Side-chain substitutions in an antibody Fv against ThiS

An antibody approaching a small protein has to cover nonpolar side chains without stranding the polar groups among them. Any hydroxyl or backbone amide taken out of water needs a new hydrogen-bond partner. That was the problem posed by ThiS, a bacterial thiamine biosynthesis protein, at a site where valines and leucines mingle with serines, arginines and stretches of loop.

Target sequence: MHVVVNDSPLELAGDATVLELLRTLSVSPDRIAVEVNREIVPREDYGSRRLAEGDRIELITFVGGGEDA

Starting Fv: VH: EVQLVESGGGLVQPGGSLRLSCAASGYTFEDYSMNWVRQAPGKGLEWVGDILIEYNIMNYNQNFKDRFTISRDKSKNTAYLQMNSLRAEDTAVYYCARAMGPGTPSKAMDYWGQGTLVTVSS VL: DIQMTQSPSSLSASVGDRVTITCRASESVIEDDVDLLNWFQQKPGKAPKLLIYSASSLQSGVPSRFSGSGSGTDFTLTISSLQPEDFATYYCHQEGNYPYAFGQGTKVEIK

Folding the sequences together gives this model.
């Protein structure tokens, strides 16, 4: 399936989740906020939230990262 | 040929700000990640952060959270490191380095710039 | 965060010697069955140069006397026959998990 991430196209498997999207881009789920079609996806839902053809995803990096190391 | 050229280093007072540039040429800029790495005088290498150019996604070393911001301008084939609230311990040579790109599982830093010196002193 | 520890911190060897440098990660650096551990050479006043990526893959243009081995947390860089141009500091680097990290470096001096 084809989605748009931060205004750039990306091809994913047809049943990809938000977590699989983050893995494809090598993005830590602990350090980012995710919106799908202008709706915030809670971090606990990343593994279960399925993406669909044409979804618009915004990945927003937190200033100074997420959790402290 | 792949080339990376850092610029923007210089002398700055504590608490000041500086923006470094990394001009890239010889490859498709948006297909690769860019790293910033620094080296204090007489010290080892320290990873500052990276940016996935195409998607504008950044990751940072926690030591620099809140003070340093990585960005890019795809039309200029240039990555930036914005450094704020500078301290004496930020004195270092700052390198940009391209990660390996499509067709390999590695993101090892295969091409480096020459580095630019930042000196934070009164 | 993954801590990277190199041994030794420095060494002296003669031209023709076999040189071994070790790197230990505090946690596994494997992702998708690949050891994401790299080796760099740095000469004074110069940028680092990639030697080995993915634990054992030789970067293009690097002499075959350099090799990497190991898996998981324990890795080794070997120079099979030390040459005068191999005087440098060597760094391991992990990209298995953020934040990425370098070892503290190993300085190799030619006797």
């Amino acid at each position: 399936m084809h989605v748009v991430v931060n205004d750039s196209p990306l091809e994913l498997a047809g049943d990809a989740t938000v977590l699989e999207l983050l893995r494809t881009l090598s993005v830590s789920p602990d350090r980012i906020a995710v919106e799908v079609n202008r709706e915030i996806v809670p971090r606990e839902d990343y593994g279960s939230r399925r993406l669909a053809e044409g979804d618009r995803i915004e990945l927003i990096t937190f200033v100074g990262g997420g959790e402290d190391a | 040929e792949v080339q990376l050229v850092e610029s923007g280093g210089g002398l700055v007072q504590p608490g000041g700000s500086l923006r470094l540039s990394c001009a890239a040429s010889g490859y498709t800029f948006e297909d690769y990640s860019m790293n910033w790495v620094r080296q204090a005088p007489g010290k080892g290498l320290e990873w500052v952060g990276d940016i996935l150019i195409e998607y504008n996604i950044m990751n940072y070393n926690q030591n620099f959270k809140d003070r340093f911001t990585i960005s890019r301008d795809k039309s200029k084939n240039t990555a930036y490191l914005q450094m704020n609230s500078l301290r004496a311990e930020d004195t270092a040579v700052y390198y940009c380095a391209r990660a390996m790109g499509p067709g390999t599982p590695s993101k090892a830093m295969d091409y480096w710039g020459q580095g630019t010196l930042v000196t934070v002193s009164s | 965060d993954i801590q990277m520890t190199q041994s030794p911190s420095s060494l002296s060897a003669s031209v023709g010697d076999r040189v071994t440098i070790t790197c230990r990660a505090s946690e596994s650096v494997i992702e998708d069955d690949v050891d994401l551990l790299n080796w760099f050479q740095q000469k004074p006043g110069k940028a680092p140069k990639l030697l080995i990526y993915s634990a054992s893959s030789l970067q293009s243009g690097v002499p075959s006397r350099f090799s990497g081995s190991g898996s998981g947390t324990d890795f080794t860089l070997t120079i099979s026959s030390l040459q005068p141009e191999d005087f440098a500091t060597y760094y391991c680097h992990q990209e298995g998990n953020y934040p990425y990290a370098f070892g503290q470096g190993t300085k190799v001096e030619i006797k």

All structures and effects on binding were computational calls, drawn from how a prediction model judged the interface, and none was measured. Binder residues carry the prefix H: (heavy chain) or L: (light chain), and target residues carry none. Numbering runs sequentially along each chain. The starting Fv had no reliable predicted placement on the target.

1. The first design made the substitution H:Leu52Trp in CDR-H2, where the leucine had no contacts that could be trusted. The binder was predicted to hold the target less tightly than the starting Fv. The tryptophan version could not be placed reliably either, so no contact explained the decline, and the leucine stayed.

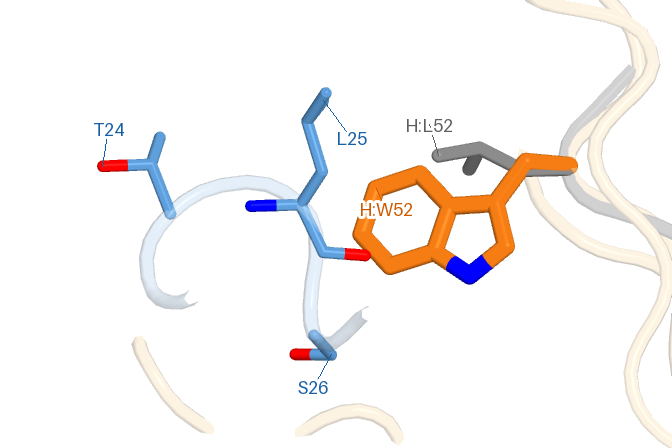
H:Leu52Trp near Thr24, Leu25 and Ser26, with the old side chain in gray, the new one in orange and target residues in blue. The close-ups each come from a single predicted structure, whose polar contacts are dashed; a bond that most other predictions lack is treated as absent in the text.

2. L:Tyr98Phe removed a hydroxyl from CDR-L3, again with no dependable contacts beforehand. The computed verdict on binding was strongly favorable, and this became the best design so far. The complex now had a defined arrangement, with the phenylalanine lying against Ser26, Val27 and Ser28. The ring probably suited this target loop better without a hydroxyl that would have had to shed water and find a partner.

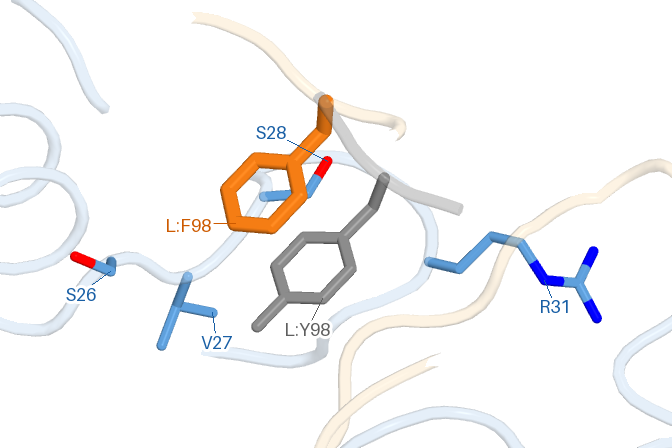
L:Tyr98Phe with Ser26, Val27, Ser28 and Arg31.

3. On that background, H:Leu52Val shortened a side chain that rested against Leu25. The result was a predicted loss of affinity. Valine only grazed Leu25, Ser26 and Val27, which suggested that, in these surroundings, the extra reach of leucine supplied useful packing.

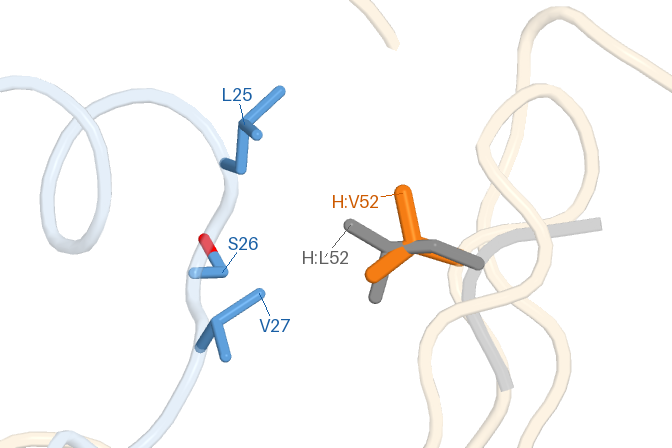
H:Leu52Val with Leu25, Ser26 and Val27.

4. H:Met58Ile altered a CDR-H2 residue that packed against Thr61 and hydrogen-bonded to it through its own backbone. The substitution was expected to make binding much worse. Isoleucine kept only a faint contact with Thr61. Although H:Glu54 gained a backbone hydrogen bond to Ser8, H:Asn59 lost its bonds to Ser26 and Ser28, and H:Asp66 lost its salt bridge with Arg31. Branching close to the main chain may have disturbed the alignment of the whole segment.

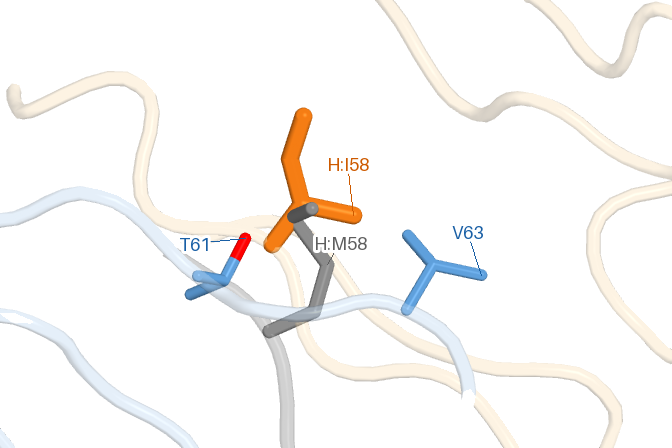
H:Met58Ile with Thr61 and Val63.

5. H:Tyr55Leu replaced a well-connected CDR-H2 residue. The tyrosine packed against Val5, Ser8 and Leu25, used its backbone to hydrogen-bond to Asn6, and also bonded to the backbone of Pro9. With leucine, the modelled binder appeared to bind less tightly. It retained the Val5, Leu25 and Asn6 interactions but lost Ser8 and Pro9. Leucine could evidently do the nonpolar part of the job, but lacked the length and hydroxyl for the rest.

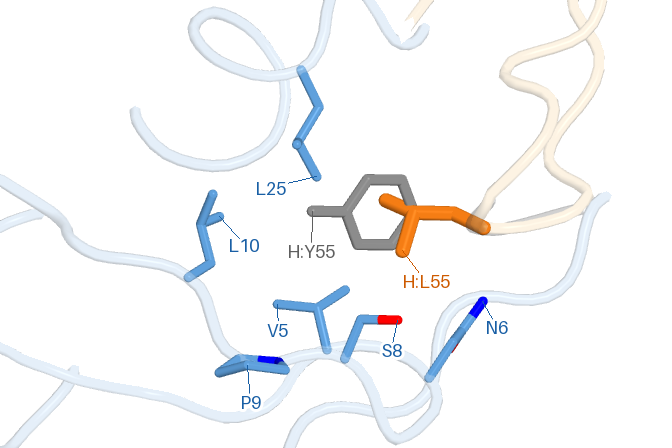
H:Tyr55Leu with Val5, Asn6, Ser8, Pro9, Leu10 and Leu25.

6. H:Asn59Ile exchanged the CDR-H2 amide that hydrogen-bonded to the backbone of Ser26 and Ser28. The predicted verdict was sharply unfavorable, and the binder no longer had a reliable placement. Isoleucine is similar in size but its side chain cannot form hydrogen bonds, so it would probably have left those backbone groups without a partner.

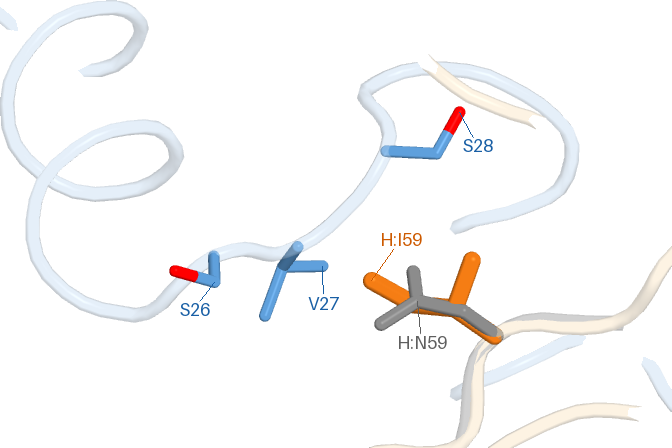
H:Asn59Ile, laid onto the earlier design's pose, with Ser26, Val27 and Ser28.

7. L:Glu31Tyr changed a CDR-L1 residue that only brushed Arg23. This variant gave a computed drop in affinity. Yet tyrosine packed against Arg23 and hydrogen-bonded to its backbone, so the contacts alone did not explain the result. Losing a negative charge near the arginine may have cost more than the ring returned.

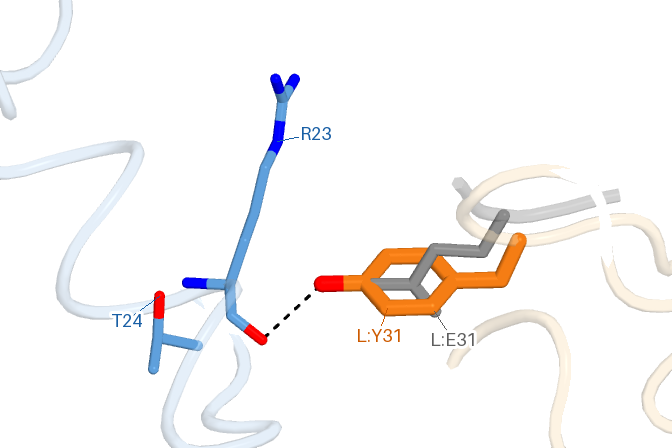
L:Glu31Tyr with Arg23 and Thr24.

8. L:Glu31Asp shortened the same glutamate beside Arg23 while keeping its charge. The binder was predicted to bind about as well as before, and glutamate was retained. Aspartate formed a salt bridge with Arg23, but an ion pair near the edge of an interface competes with water and may have added little.

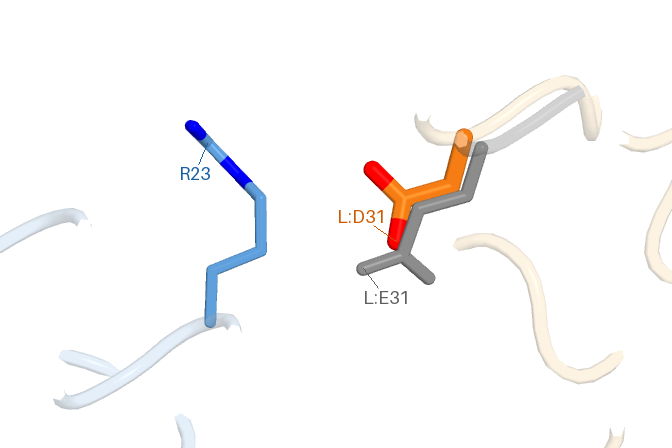
L:Glu31Asp with Arg23.

9. This design combined H:Ile57Asn, H:Met58Leu and L:Glu31Ile. The CDR-H2 isoleucine had packed against Val27 and Leu59, the methionine had engaged Thr61, and the glutamate had lain at the fringe of Arg23. The modelled binder appeared to bind far less tightly and could not be positioned with confidence. A polar amide between nonpolar target residues was one plausible cause, but the three substitutions could not be separated.

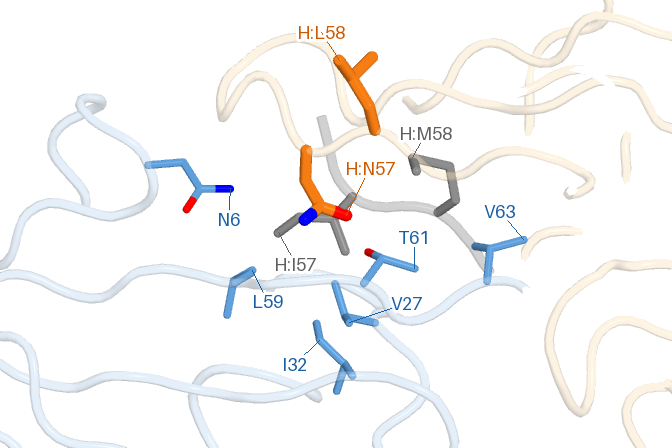
H:Ile57Asn and H:Met58Leu with Asn6, Val27, Ile32, Leu59, Thr61 and Val63.

10. H:Lys107Thr replaced a CDR-H3 lysine that made only glancing contact with Ser26. The computed verdict was unfavorable. Threonine touched Ser26 just as lightly, while the salt bridge between H:Asp66 and Arg31 disappeared. The effect may have been indirect, since the local contacts offered no explanation.

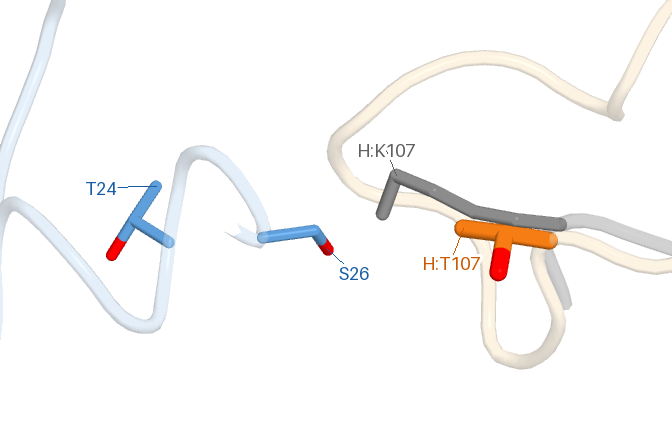
H:Lys107Thr with Thr24 and Ser26.

11. H:Asn59Tyr put an aromatic ring in place of the amide that bonded to the Ser26 and Ser28 backbone. A large loss of affinity was predicted. The binder shifted, and the new tyrosine lay against Thr61 instead. H:Glu54 gained a backbone hydrogen bond to Ser8 and H:Tyr55 reached Leu10, but H:Ile57 lost Val27, H:Met58 lost its packing on Thr61, and the H:Asp66 salt bridge broke. Taken with the isoleucine variant, this suggested that the position needed a compact polar group able to meet the loop's backbone.

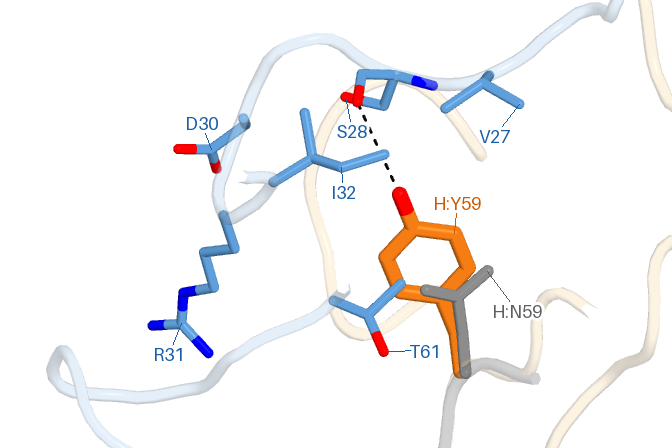
H:Asn59Tyr, with the old binder laid onto the new pose, near Val27, Ser28, Asp30, Arg31, Ile32 and Thr61.

12. H:Leu52Met swapped the leucine resting on Leu25 for a longer, unbranched side chain. It was expected to make the binder much worse, and no dependable complex emerged. Tryptophan, valine and methionine had each fallen short of leucine as single substitutions, so shape seemed to matter here beyond hydrophobicity alone.

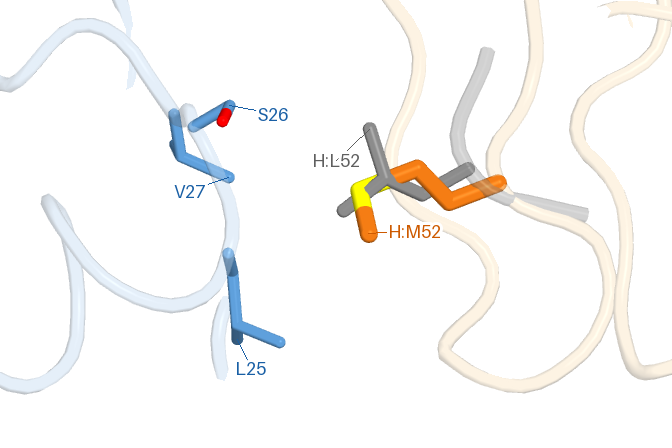
H:Leu52Met with Leu25, Ser26 and Val27.

13. H:Tyr55Leu was tried again, together with L:Asp32Leu and L:Tyr100Phe. H:Tyr55 had its broad contacts around Val5, Pro9 and Leu25, L:Asp32 in CDR-L1 had no consistent contact, and L:Tyr100 in CDR-L3 skimmed Ser26. The binder appeared to bind far less tightly in the prediction, and it lost its defined placement. H:Tyr55Leu alone had been less damaging, so the light-chain pair probably added to the harm, though neither could be singled out.

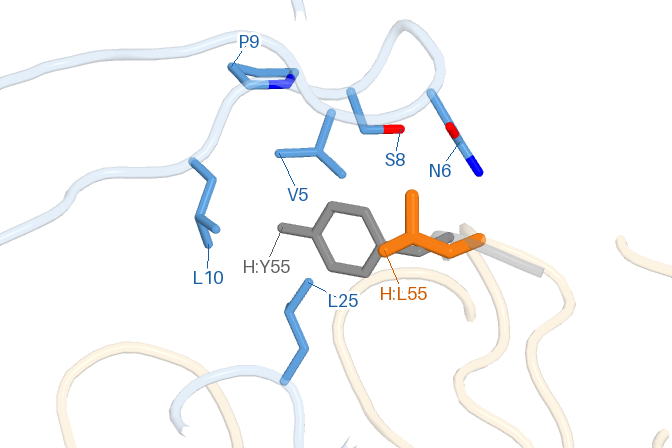
H:Tyr55Leu with Val5, Asn6, Ser8, Pro9, Leu10 and Leu25.

14. H:Ile57Gln brought a polar side chain to the position packed against Val27 and Leu59. The predicted verdict was strongly unfavorable. Glutamine still lay against Leu59 and added hydrogen bonds to its backbone and to Thr61, while H:Tyr60 gained contact with Val63. The packing on Val27 was gone, however. The new bonds apparently did not repay the cost of burying an amide and giving up nonpolar contact.

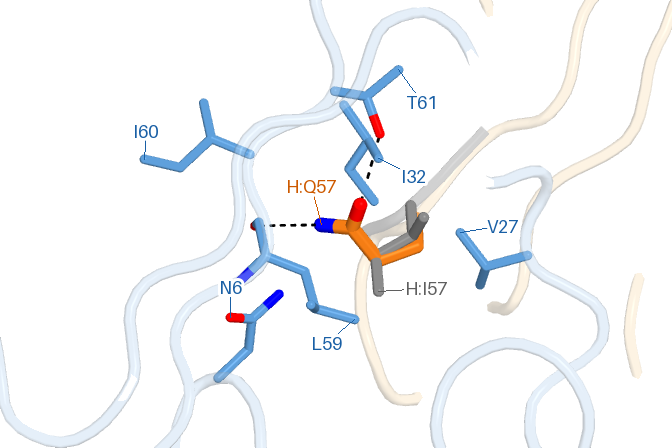
H:Ile57Gln with Asn6, Val27, Ile32, Leu59, Ile60 and Thr61.

15. H:Ile57Val trimmed one carbon from the same isoleucine against Val27 and Leu59. This variant gave a predicted gain in affinity and became the best design so far. Valine kept both contacts, and H:Leu52 now packed against Val27 as well as Leu25. A smaller side chain of the same nonpolar, branched type may have let the loop settle closer.

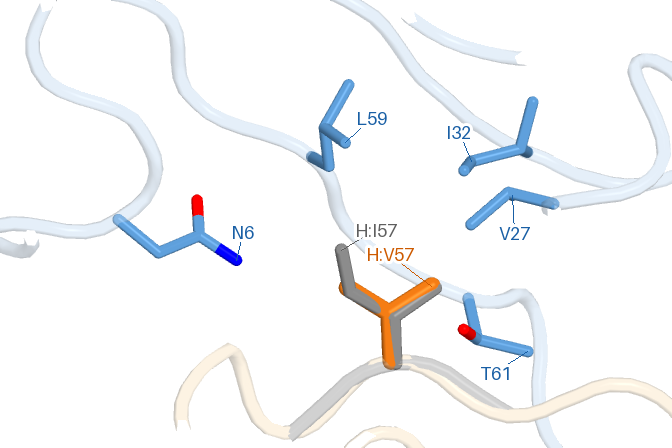
H:Ile57Val with Asn6, Val27, Ile32, Leu59 and Thr61.

16. H:Val57Lys placed a long, charged side chain where the new valine met Val27 and Leu59. Binding was computed to be much worse, and no trustworthy placement remained. Burying a charge among nonpolar residues is costly, which offered a likely reason and agreed with the glutamine result.

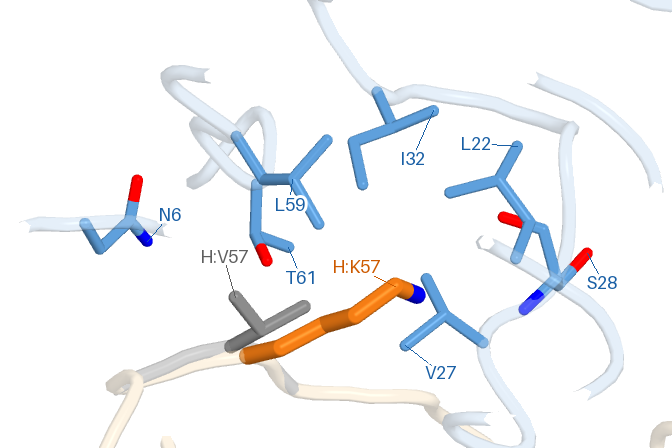
H:Val57Lys, laid onto the earlier design's pose, with Asn6, Leu22, Val27, Ser28, Ile32, Leu59 and Thr61.

17. This design combined H:Asp31Glu, H:Leu52Val and H:Glu54Lys. The CDR-H1 aspartate had no stable target contact, the leucine packed against Leu25 and Val27, and the CDR-H2 glutamate lay against Ser8. The modelled binder appeared to bind more tightly, and all three substitutions were kept. H:Glu31 still made no steady contact, H:Val52 only grazed Leu25, Ser26 and Val27, and H:Lys54 stayed against Ser8, while H:Tyr55 gained packing on Leu10. That added contact may have helped, but no one substitution could be credited. H:Leu52Val had been unfavorable alone on an earlier background, so it was either offset here or better suited to its new neighbors.

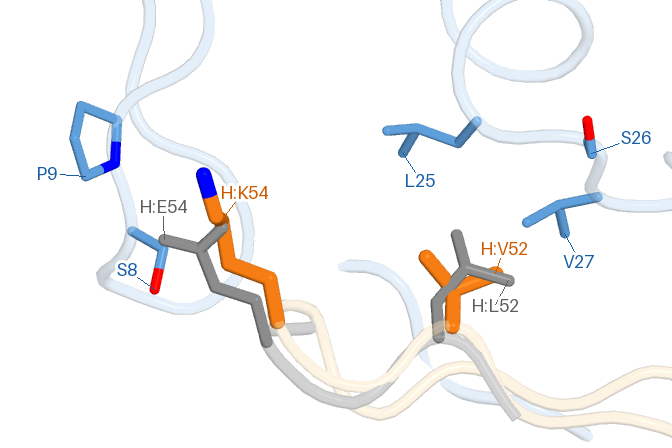
H:Leu52Val and H:Glu54Lys with Ser8, Pro9, Leu25, Ser26 and Val27.

Design 17 was the best overall, carrying L:Tyr98Phe, H:Ile57Val, H:Asp31Glu, H:Leu52Val and H:Glu54Lys. It was predicted to bind far better than the starting Fv, with a confidently modelled interface.

Final Fv: VH: EVQLVESGGGLVQPGGSLRLSCAASGYTFEEYSMNWVRQAPGKGLEWVGDIVIKYNVMNYNQNFKDRFTISRDKSKNTAYLQMNSLRAEDTAVYYCARAMGPGTPSKAMDYWGQGTLVTVSS VL: DIQMTQSPSSLSASVGDRVTITCRASESVIEDDVDLLNWFQQKPGKAPKLLIYSASSLQSGVPSRFSGSGSGTDFTLTISSLQPEDFATYYCHQEGNFPYAFGQGTKVEIK

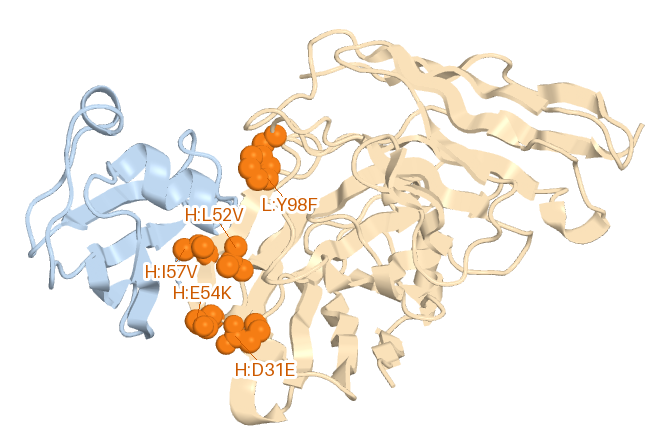
The whole final complex, with the target in pale blue, the binder in pale orange and the side chains that differ from the start as orange spheres.

The predictions favored an interface carried mainly by CDR-H2, with phenylalanine at L:98 covering Ser26 to Ser28. At H:55 they favored tyrosine, which spanned Val5, Ser8, Leu10 and Leu25 while hydrogen-bonding to Asn6 and Pro9. They called for a small nonpolar residue at H:57 against Val27 and Leu59, methionine at H:58 against Thr61, and asparagine at H:59 for the backbone of Ser26 and Ser28. H:Lys54 added contact with Ser8. The heavy-chain framework completed the final interface, with H:Tyr60 on Thr61, H:Gln62 on Arg31, H:Asp66 on Gly64 and H:Thr69 on Val63, although these positions were never varied.

The predictions argued against a hydroxyl at L:98, polar or charged side chains at H:57, isoleucine at H:58, and nonpolar or bulky replacements at H:59. H:52 did best with leucine or, in the final combination, valine, while an acidic residue at L:31 and lysine at H:107 were worth keeping. Extra hydrogen bonds or a new salt bridge did not by themselves improve predicted binding, so the advice is to preserve the close nonpolar fit and the existing backbone hydrogen bonds first.